# Fitting a nanobody to a Rotaria VCBS repeat protein

A proline, flanked by a tyrosine and an arginine, sat where a loop met a strand in the binding site of a VCBS repeat-containing protein from Rotaria. The target sequence may represent one domain of that protein.

Target: MFLTQTTYATGSYPRSVAVVDVNSDNKPDIIVANYISNTVSVLLNNGNGTFLNQTTYATGANPFSVAVVDVNSDNKPDIIVANHNSNTVGVLLRC

Starting nanobody: QVQLVESGGGLVQAGGSLRLSCAASRRLSGFNWVAWFRQAPGKEREFVAKIDTSGDSTTYGDSVKGRFTISRDNAEYLVYLQMDSLKPEDTAVYYCAAFRIRFGSSYITLTYYWGQGTQVTVSS

Folding the sequences together gives this model.
């Protein structure tokens, strides 16, 4: 048995993560809410236990929770973000 | 201190079934998810299936979707991979891996705990 350890850049103060396929390639991806930078990082899975460098998306102030679900019935996953400081829930749709 | 031990591999004819087991030395709820990977000689390691330790959400690789099923036991020490409708191209060493995500100031760290692997050979 052995371990491996890999570090991936995010925005500032990552505090919530979801692990789910967001690009329909049947591989679980990592989505991170960055509380201080007011962004979500999306790290796509390349299939061998590693991930691609982040793509970031703006959120409302102080995102603290992230989930992925199809909220508009388009059969594509949507990123749902709860924003602490703005008392809002942000919806990010995949392009 | 974390140990994962795979078992259940072997030789099987095409169209047959096998069930792989992964035994963890710690409760699975201590990890973010558990996955199976496989590696055939001369090829890169390939994702097979994942199960989250919270809510039991699953994801499958495209080449195995509809044929393989990942599950875990209620005691939180075992993960299974039920492999049906096996094909010669499923021949590989299958690895169990447990994942832990840690938050840094502007990064995350993924720690992977790997088992030693179990051989699956599918003959035509």
């Amino acid at each position: 048995m052995f371990l491996t350890q890999t570090t991936y850049a995010t925005g500032s103060y990552p505090r919530s993560v979801a692990v789910v396929d967001v690009n329909s390639d049947n591989k679980p991806d990592i989505i991170v809410a960055n509380y201080i930078s007011n962004t979500v990082s999306v790290l796509l899975n390349n299939g061998n236990g590693t991930f691609l460098n982040q793509t970031t998306y703006a959120t409302g102030a102080n995102p603290f929770s992230v989930a992925v679900v199809d909220v508009n019935s388009d059969n594509k996953p949507d990123i749902i973000v709860a924003n602490h400081n703005s008392n809002t829930v942000g919806v990010l749709l995949r392009c | 201190q974390v140990q994962l031990v795979e078992s259940g591999g072997g030789l099987v004819q095409a169209g047959g079934s096998l069930r792989l087991s992964c035994a963890a030395s710690r409760r699975l709820s201590g990890f973010n998810w558990v996955a199976w990977f496989r590696q055939a000689p001369g090829k890169e390691r390939e994702f097979v299936a994942k199960i989250d330790t919270s809510g039991d959400s699953t994801t499958y690789g495209d080449s195995v979707k509809g044929r393989f099923t990942i599950s875990r036991d209620n005691a939180e020490y075992l993960v299974y991979l039920q492999m049906d409708s096996l094909k010669p191209e499923d021949t590989a060493v299958y690895y169990c891996a447990a994942f832990r995500i840690r938050f840094g100031s502007s990064y995350i760290t993924l720690t992977y705990y790997w088992g030693q692997g179990t051989q699956v050979t599918v003959s035509s």

Residues were numbered sequentially along each chain, without an antibody numbering scheme. All structures and outcomes reflected a computational prediction of the interface, and none came from experiment.

In the starting model, the binder's CDR3 ran along the target's first strand, making backbone hydrogen bonds with target Phe2, Thr4, Thr6 and Tyr8, then with loop residues Thr10 and Tyr13. The binder's framework and CDR2 met the target loops around Asn26 and Gly47. A script made each design from the template, meaning the best design up to that point.

## 1. F103Y+S105N

F103Y+S105N was predicted to impair binding severely. In the template's CDR3, Phe103 lay against target Pro14, Arg15, Ser16 and Val17, while Ser105 formed a backbone hydrogen bond with target Tyr13. The variant had no reliable pose. Tyrosine's added hydroxyl may have fitted poorly against that patch, but the asparagine could also have been responsible.

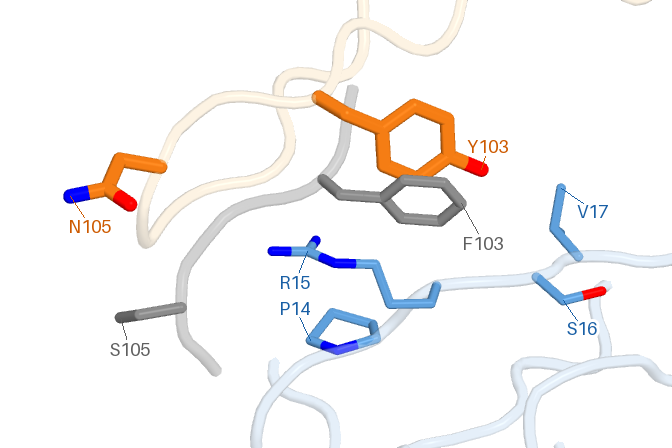
F103Y+S105N on the template's pose near target Pro14 to Val17, with old side chains gray, new ones orange and target residues blue. In every panel, a dashed line is a polar contact in that particular model; some don't hold up in repeat predictions, and the text doesn't count them.

## 2. T59Q

T59Q left predicted binding about the same. In CDR2, Thr59 had rested on target Lys27 and Pro28. The longer glutamine kept Pro28, gave up Lys27 and reached target Asp21, hydrogen bonding to its backbone. This looked like an even exchange, and the template was retained.

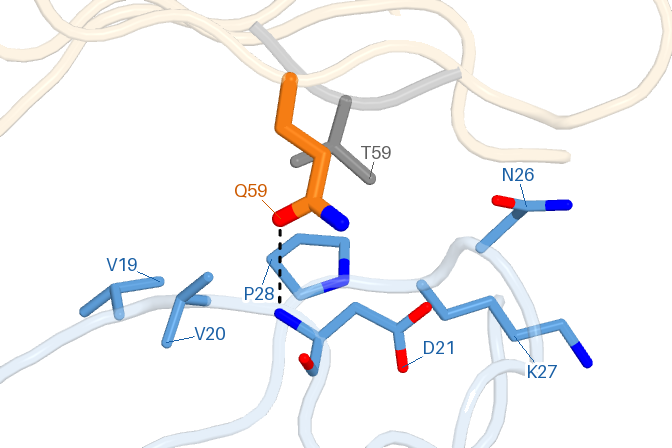
T59Q beside target Asp21, Lys27 and Pro28.

## 3. W33Y

W33Y was predicted to improve binding greatly. Both rings at this CDR1 position packed against target Val19, so the visible differences lay elsewhere: binder Phe99 settled against target Ile30 and Phe51, and binder Glu44 hydrogen bonded to target Asn48. The smaller ring may have let the surfaces fit together better. This design became the template.

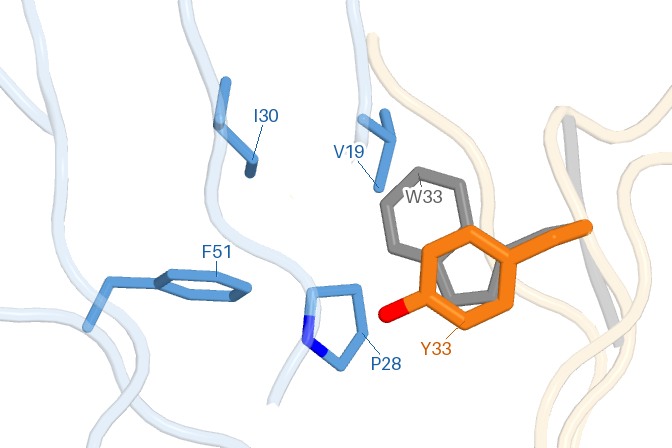
W33Y with target Val19, Pro28, Ile30 and Phe51.

## 4. Y112I+Y113M

With Y112I+Y113M, at the end of CDR3, predicted binding improved. Ile112 preserved the backbone bond to target Thr4 and the packing on Gly49. Met113 kept the contact with target Leu3 and added Met1, a suitable partner for a flexible, nonpolar chain.

Binder Lys50 gained packing on target Val19, and binder Ile108 on target Tyr8 and Ile30, although the recently acquired Glu44 and Phe99 contacts disappeared. Neither replacement could be credited alone, and both joined Tyr33 in the template.

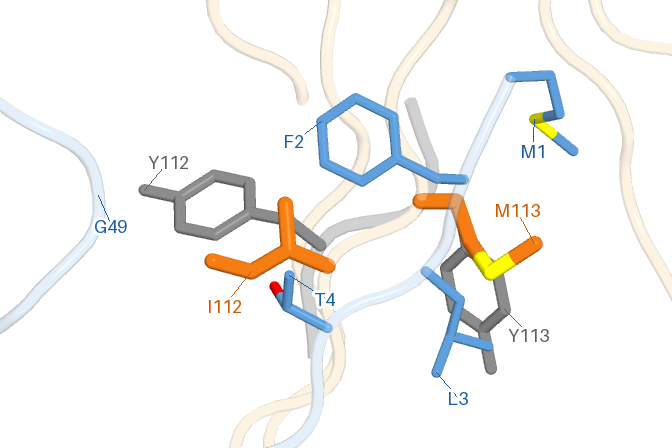
Y112I+Y113M along target Met1 to Thr4 and Gly49.

## 5. T59V+F103D

T59V+F103D was predicted to impair binding drastically, and no trustworthy pose emerged. Valine resembled the threonine that had touched target Pro28, whereas aspartate put a small, charged group where a ring had covered target Pro14 to Val17. Losing the ring was the likelier cause, though it was not tested separately.

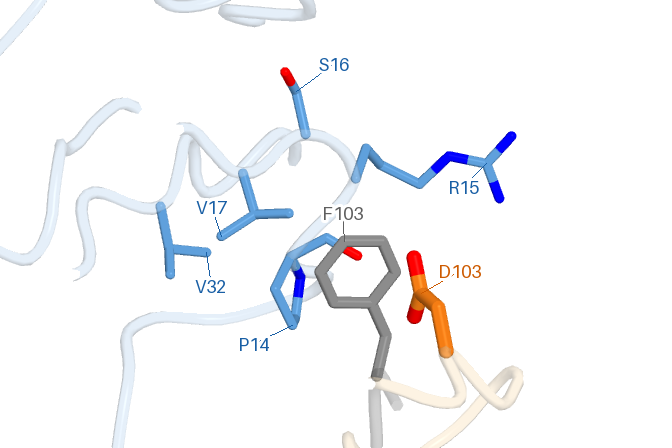
F103D on the template's pose near target Pro14 to Val17 and Val32.

## 6. G104H

G104H made little difference to predicted binding. Gly104 in CDR3 had only grazed target Pro14, and histidine merely brushed Pro14 and Tyr13, suggesting room for a side chain but little for it to grip. Binder Ser105 gained packing on target Tyr13, while binder Ile108 and Thr109 lost target Ile30 and Gln5, respectively. The template stood.

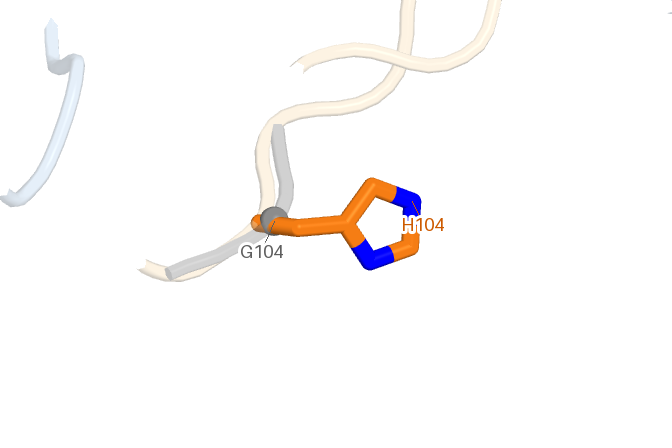
G104H, with no target residue near enough to be drawn.

## 7. F99L

F99L was predicted to impair binding sharply. Phe99 in CDR3 had only skimmed target Gly49 and Phe51, and leucine made no lasting contact. Binder Phe37 also lost its packing on target Asn48 and Gly49, and binder Arg45 its hydrogen bond to the Asn48 backbone. Gains at binder Ile108 and Thr109 did not compensate. The ring probably helped seat the framework against this target loop.

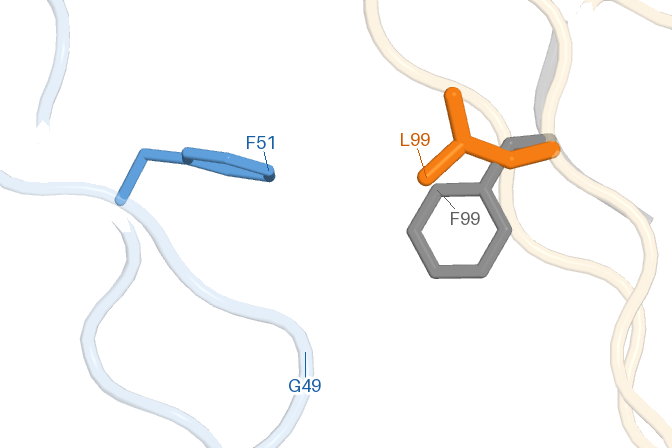
F99L near target Gly49 and Phe51.

## 8. S105I+S106T

Predicted binding was essentially unchanged by S105I+S106T, so neither replacement was kept. The backbone bonds from these CDR3 positions to target Tyr13 and Thr10 survived, and Ile105 added packing on Tyr13. Because the original contacts used the binder's main chain, the side chains apparently had some freedom.

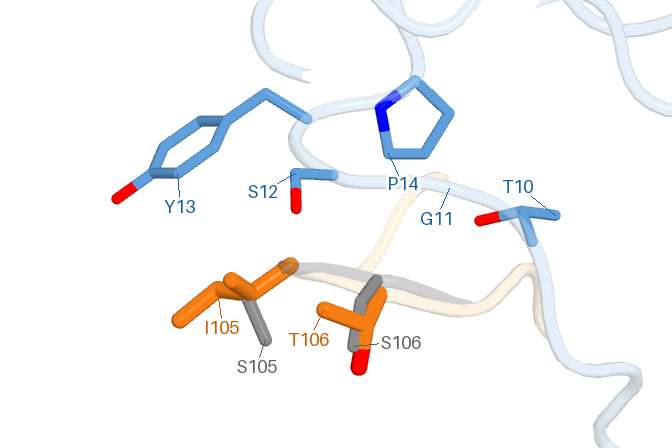
S105I+S106T along target Thr10 to Pro14.

## 9. G104E+L110V

G104E+L110V was roughly neutral for predicted binding. Glu104 lightly touched target Tyr13 and Pro14. Val110 held the backbone bond to target Thr6 and the packing on Tyr8, but fell short of Phe51. Binder Phe99 picked up Phe51, and binder Ile108 reached target Pro14 and Val32, perhaps offsetting the loss. The template remained in place.

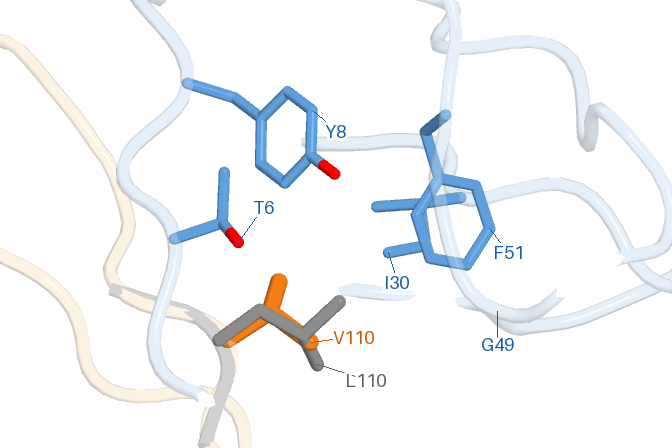
L110V among target Thr6, Tyr8, Ile30 and Phe51.

## 10. Y107F

Y107F was predicted to impair binding. Like tyrosine, phenylalanine at this CDR3 position packed on target Thr7 and used its backbone to hydrogen bond with target Thr10. The hydroxyl evidently mattered to the prediction, but the contacts did not reveal why.

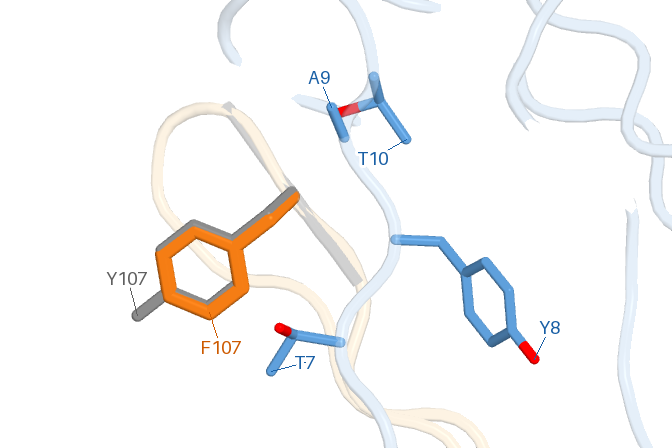
Y107F beside target Thr7 to Thr10.

## 11. Y107P

For Y107P, the predicted impairment was severe, with no dependable pose. Proline removed the aromatic ring that had lain on target Thr7. It also restricts the backbone and lacks an amide hydrogen, which may have disrupted CDR3's alignment with the target strand and its bond to Thr10.

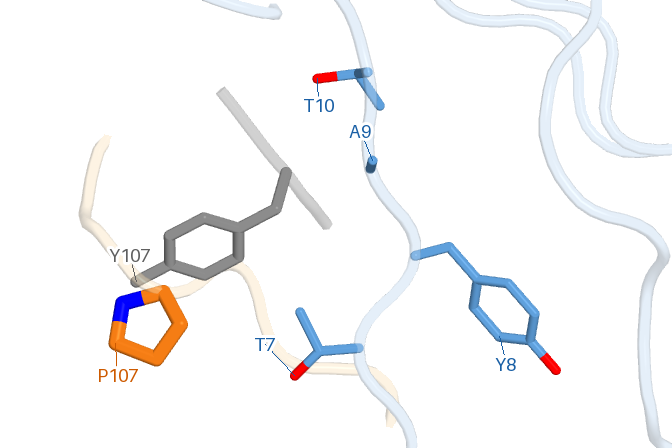
Y107P on the template's pose beside target Thr7 to Thr10.

## 12. G30S+I112Y

G30S+I112Y was predicted to impair binding. Position 30 in CDR1 made no steady contact as either residue, and the restored Tyr112 met target Thr4 and Gly49 as isoleucine had. Elsewhere, binder Gln3 lost target Met1, binder Lys50 lost packing on target Val19, and binder Ile101 moved from target Ile30 to Val17. Despite gains at binder Phe99 and Ile108, the bulkier tyrosine may have shifted the fit unfavorably.

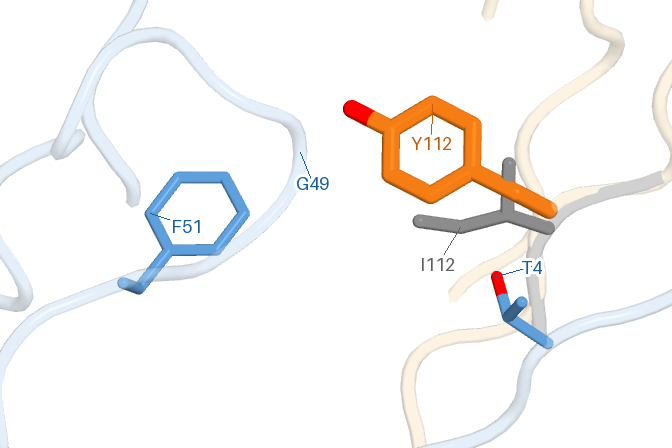
I112Y near target Thr4, Gly49 and Phe51.

## 13. S106G+I112Y

A large impairment of binding was predicted for S106G+I112Y. Both positions kept their contacts, including the backbone bonds to target Thr10 and Thr4. Binder Thr59 and Phe99 gained packing, but binder Ile108 lost it on target Tyr8 and Ile30, as did binder Lys50 on target Val19. Glycine may have loosened CDR3, compounding any cost of the tyrosine.

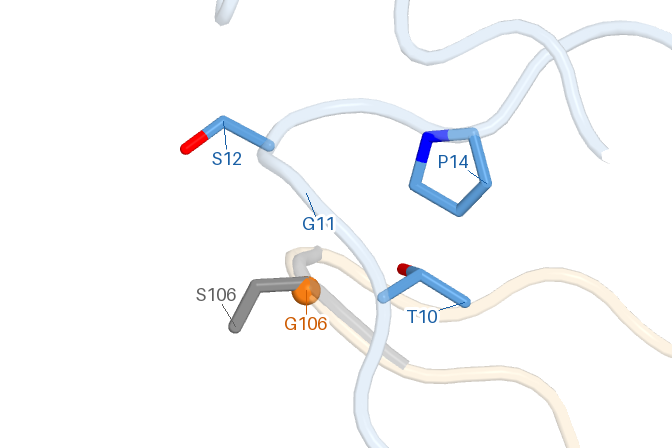
S106G beside target Thr10, Gly11, Ser12 and Pro14.

## 14. F103V+S106D

F103V+S106D impaired predicted binding. Val103 touched target Pro14 but no longer covered Arg15, Ser16 or Val17, while Asp106 maintained the backbone bonds to target Thr10. Binder Ile101 took up Val17, but binder Lys50 and Thr111 lost packing on target Val19 and Leu3, respectively. Valine seemed too small for the patch, although the new charge may also have contributed.

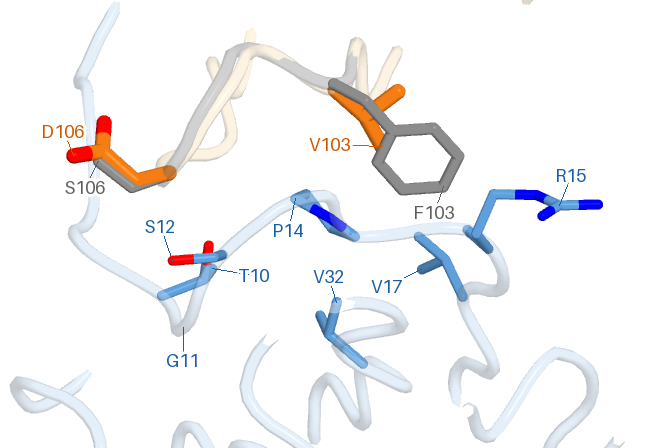
F103V+S106D near target Thr10, Pro14, Arg15 and Val17.

## 15. Y33T+G104P

Y33T+G104P was predicted to impair binding heavily and yielded no credible pose. Threonine removed the ring that had rested on target Val19, and proline stiffened CDR3 near target Pro14. Either could explain the result, since tolerance of histidine or glutamate at binder position 104 need not extend to proline.

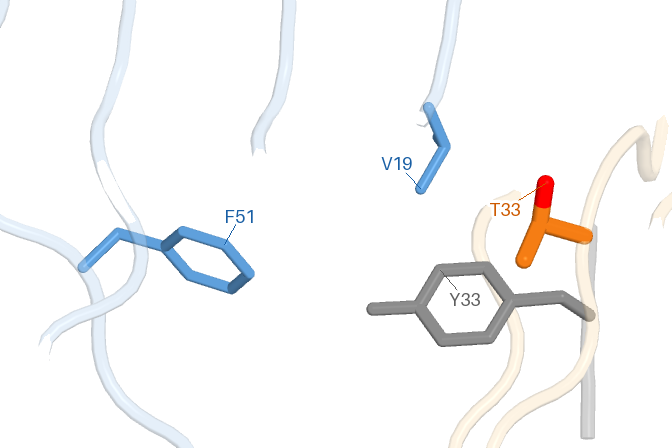
Y33T near target Val19 and Phe51.

## 16. G104D+I112Y

G104D+I112Y was also predicted to impair binding. Asp104 only grazed target Pro14, and Tyr112 retained target Thr4 and Gly49. Much of the rearrangement in design 12 returned: binder Gln3, Lys50 and Ile101 lost packing on target Met1, Val19 and Ile30, respectively, while Phe99 and Ile101 found other contacts. This recurrence implicated Tyr112, although it was never restored alone.

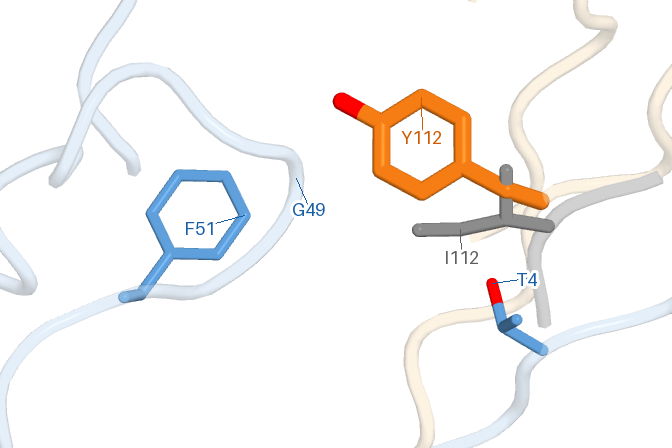
I112Y with target Thr4, Gly49 and Phe51.

## 17. I108F

I108F was predicted to impair binding profoundly, leaving the pose undetermined. Ile108 in CDR3 had bonded to the backbone of target Tyr8 and nestled among Tyr8, Thr10, Ile30 and Leu43. That largely nonpolar pocket suited a branched aliphatic chain and was probably too tight for a rigid ring.

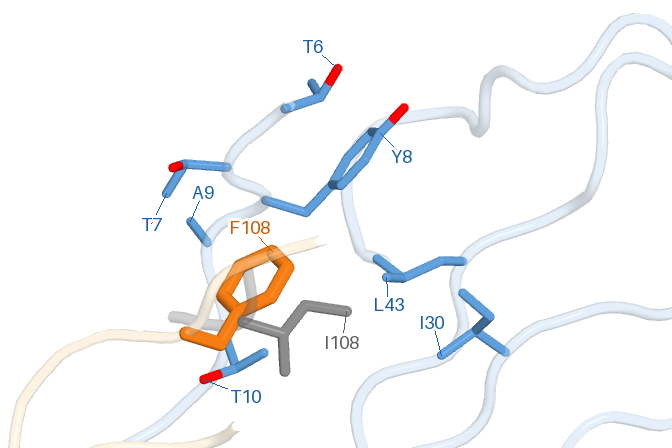
I108F on the template's pose among target Tyr8, Thr10, Ile30 and Leu43.

## The resulting nanobody

Design 4, carrying W33Y+Y112I+Y113M, was the best overall. It had a confidently modelled interface and was predicted to bind far better than the starting nanobody.

Final sequence: QVQLVESGGGLVQAGGSLRLSCAASRRLSGFNYVAWFRQAPGKEREFVAKIDTSGDSTTYGDSVKGRFTISRDNAEYLVYLQMDSLKPEDTAVYYCAAFRIRFGSSYITLTIMWGQGTQVTVSS

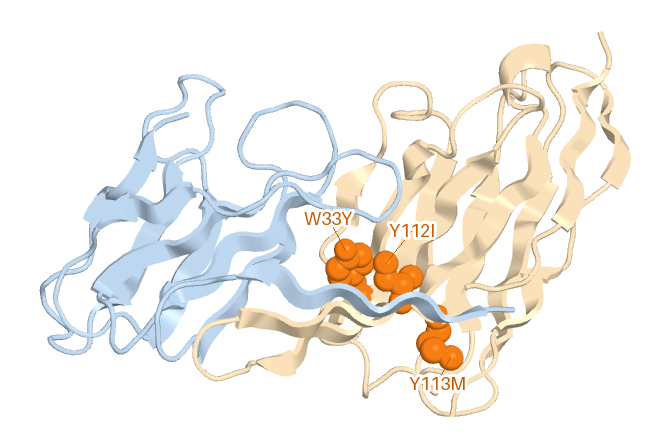
The final complex, with the target pale blue, the binder pale orange and side chains differing from the start as orange spheres.

## What the predictions favored

The predictions favored a CDR3 paired through its backbone with the target's first strand, supported by binder Phe37, Arg45 and Phe47 at the target's Gly47 loop and binder Asp62 and Lys65 at target Asn26.

Single replacements supported tyrosine over tryptophan at binder position 33, against target Val19, along with phenylalanine at 99, tyrosine at 107 and isoleucine in the pocket at 108. Paired replacements pointed less directly to phenylalanine at 103, spanning target Pro14 to Val17, and to nonpolar Ile112 and Met113 near the target's amino terminus.

Binder positions 59, 104, 105, 106 and 110 accepted some variation without predicted gain. The changes to avoid were a ring at 108, leucine at 99, and phenylalanine or proline at 107. With less certainty, the predictions also argued against replacing Phe103, shrinking Tyr33, restoring Tyr112, or placing proline at 104 or glycine at 106.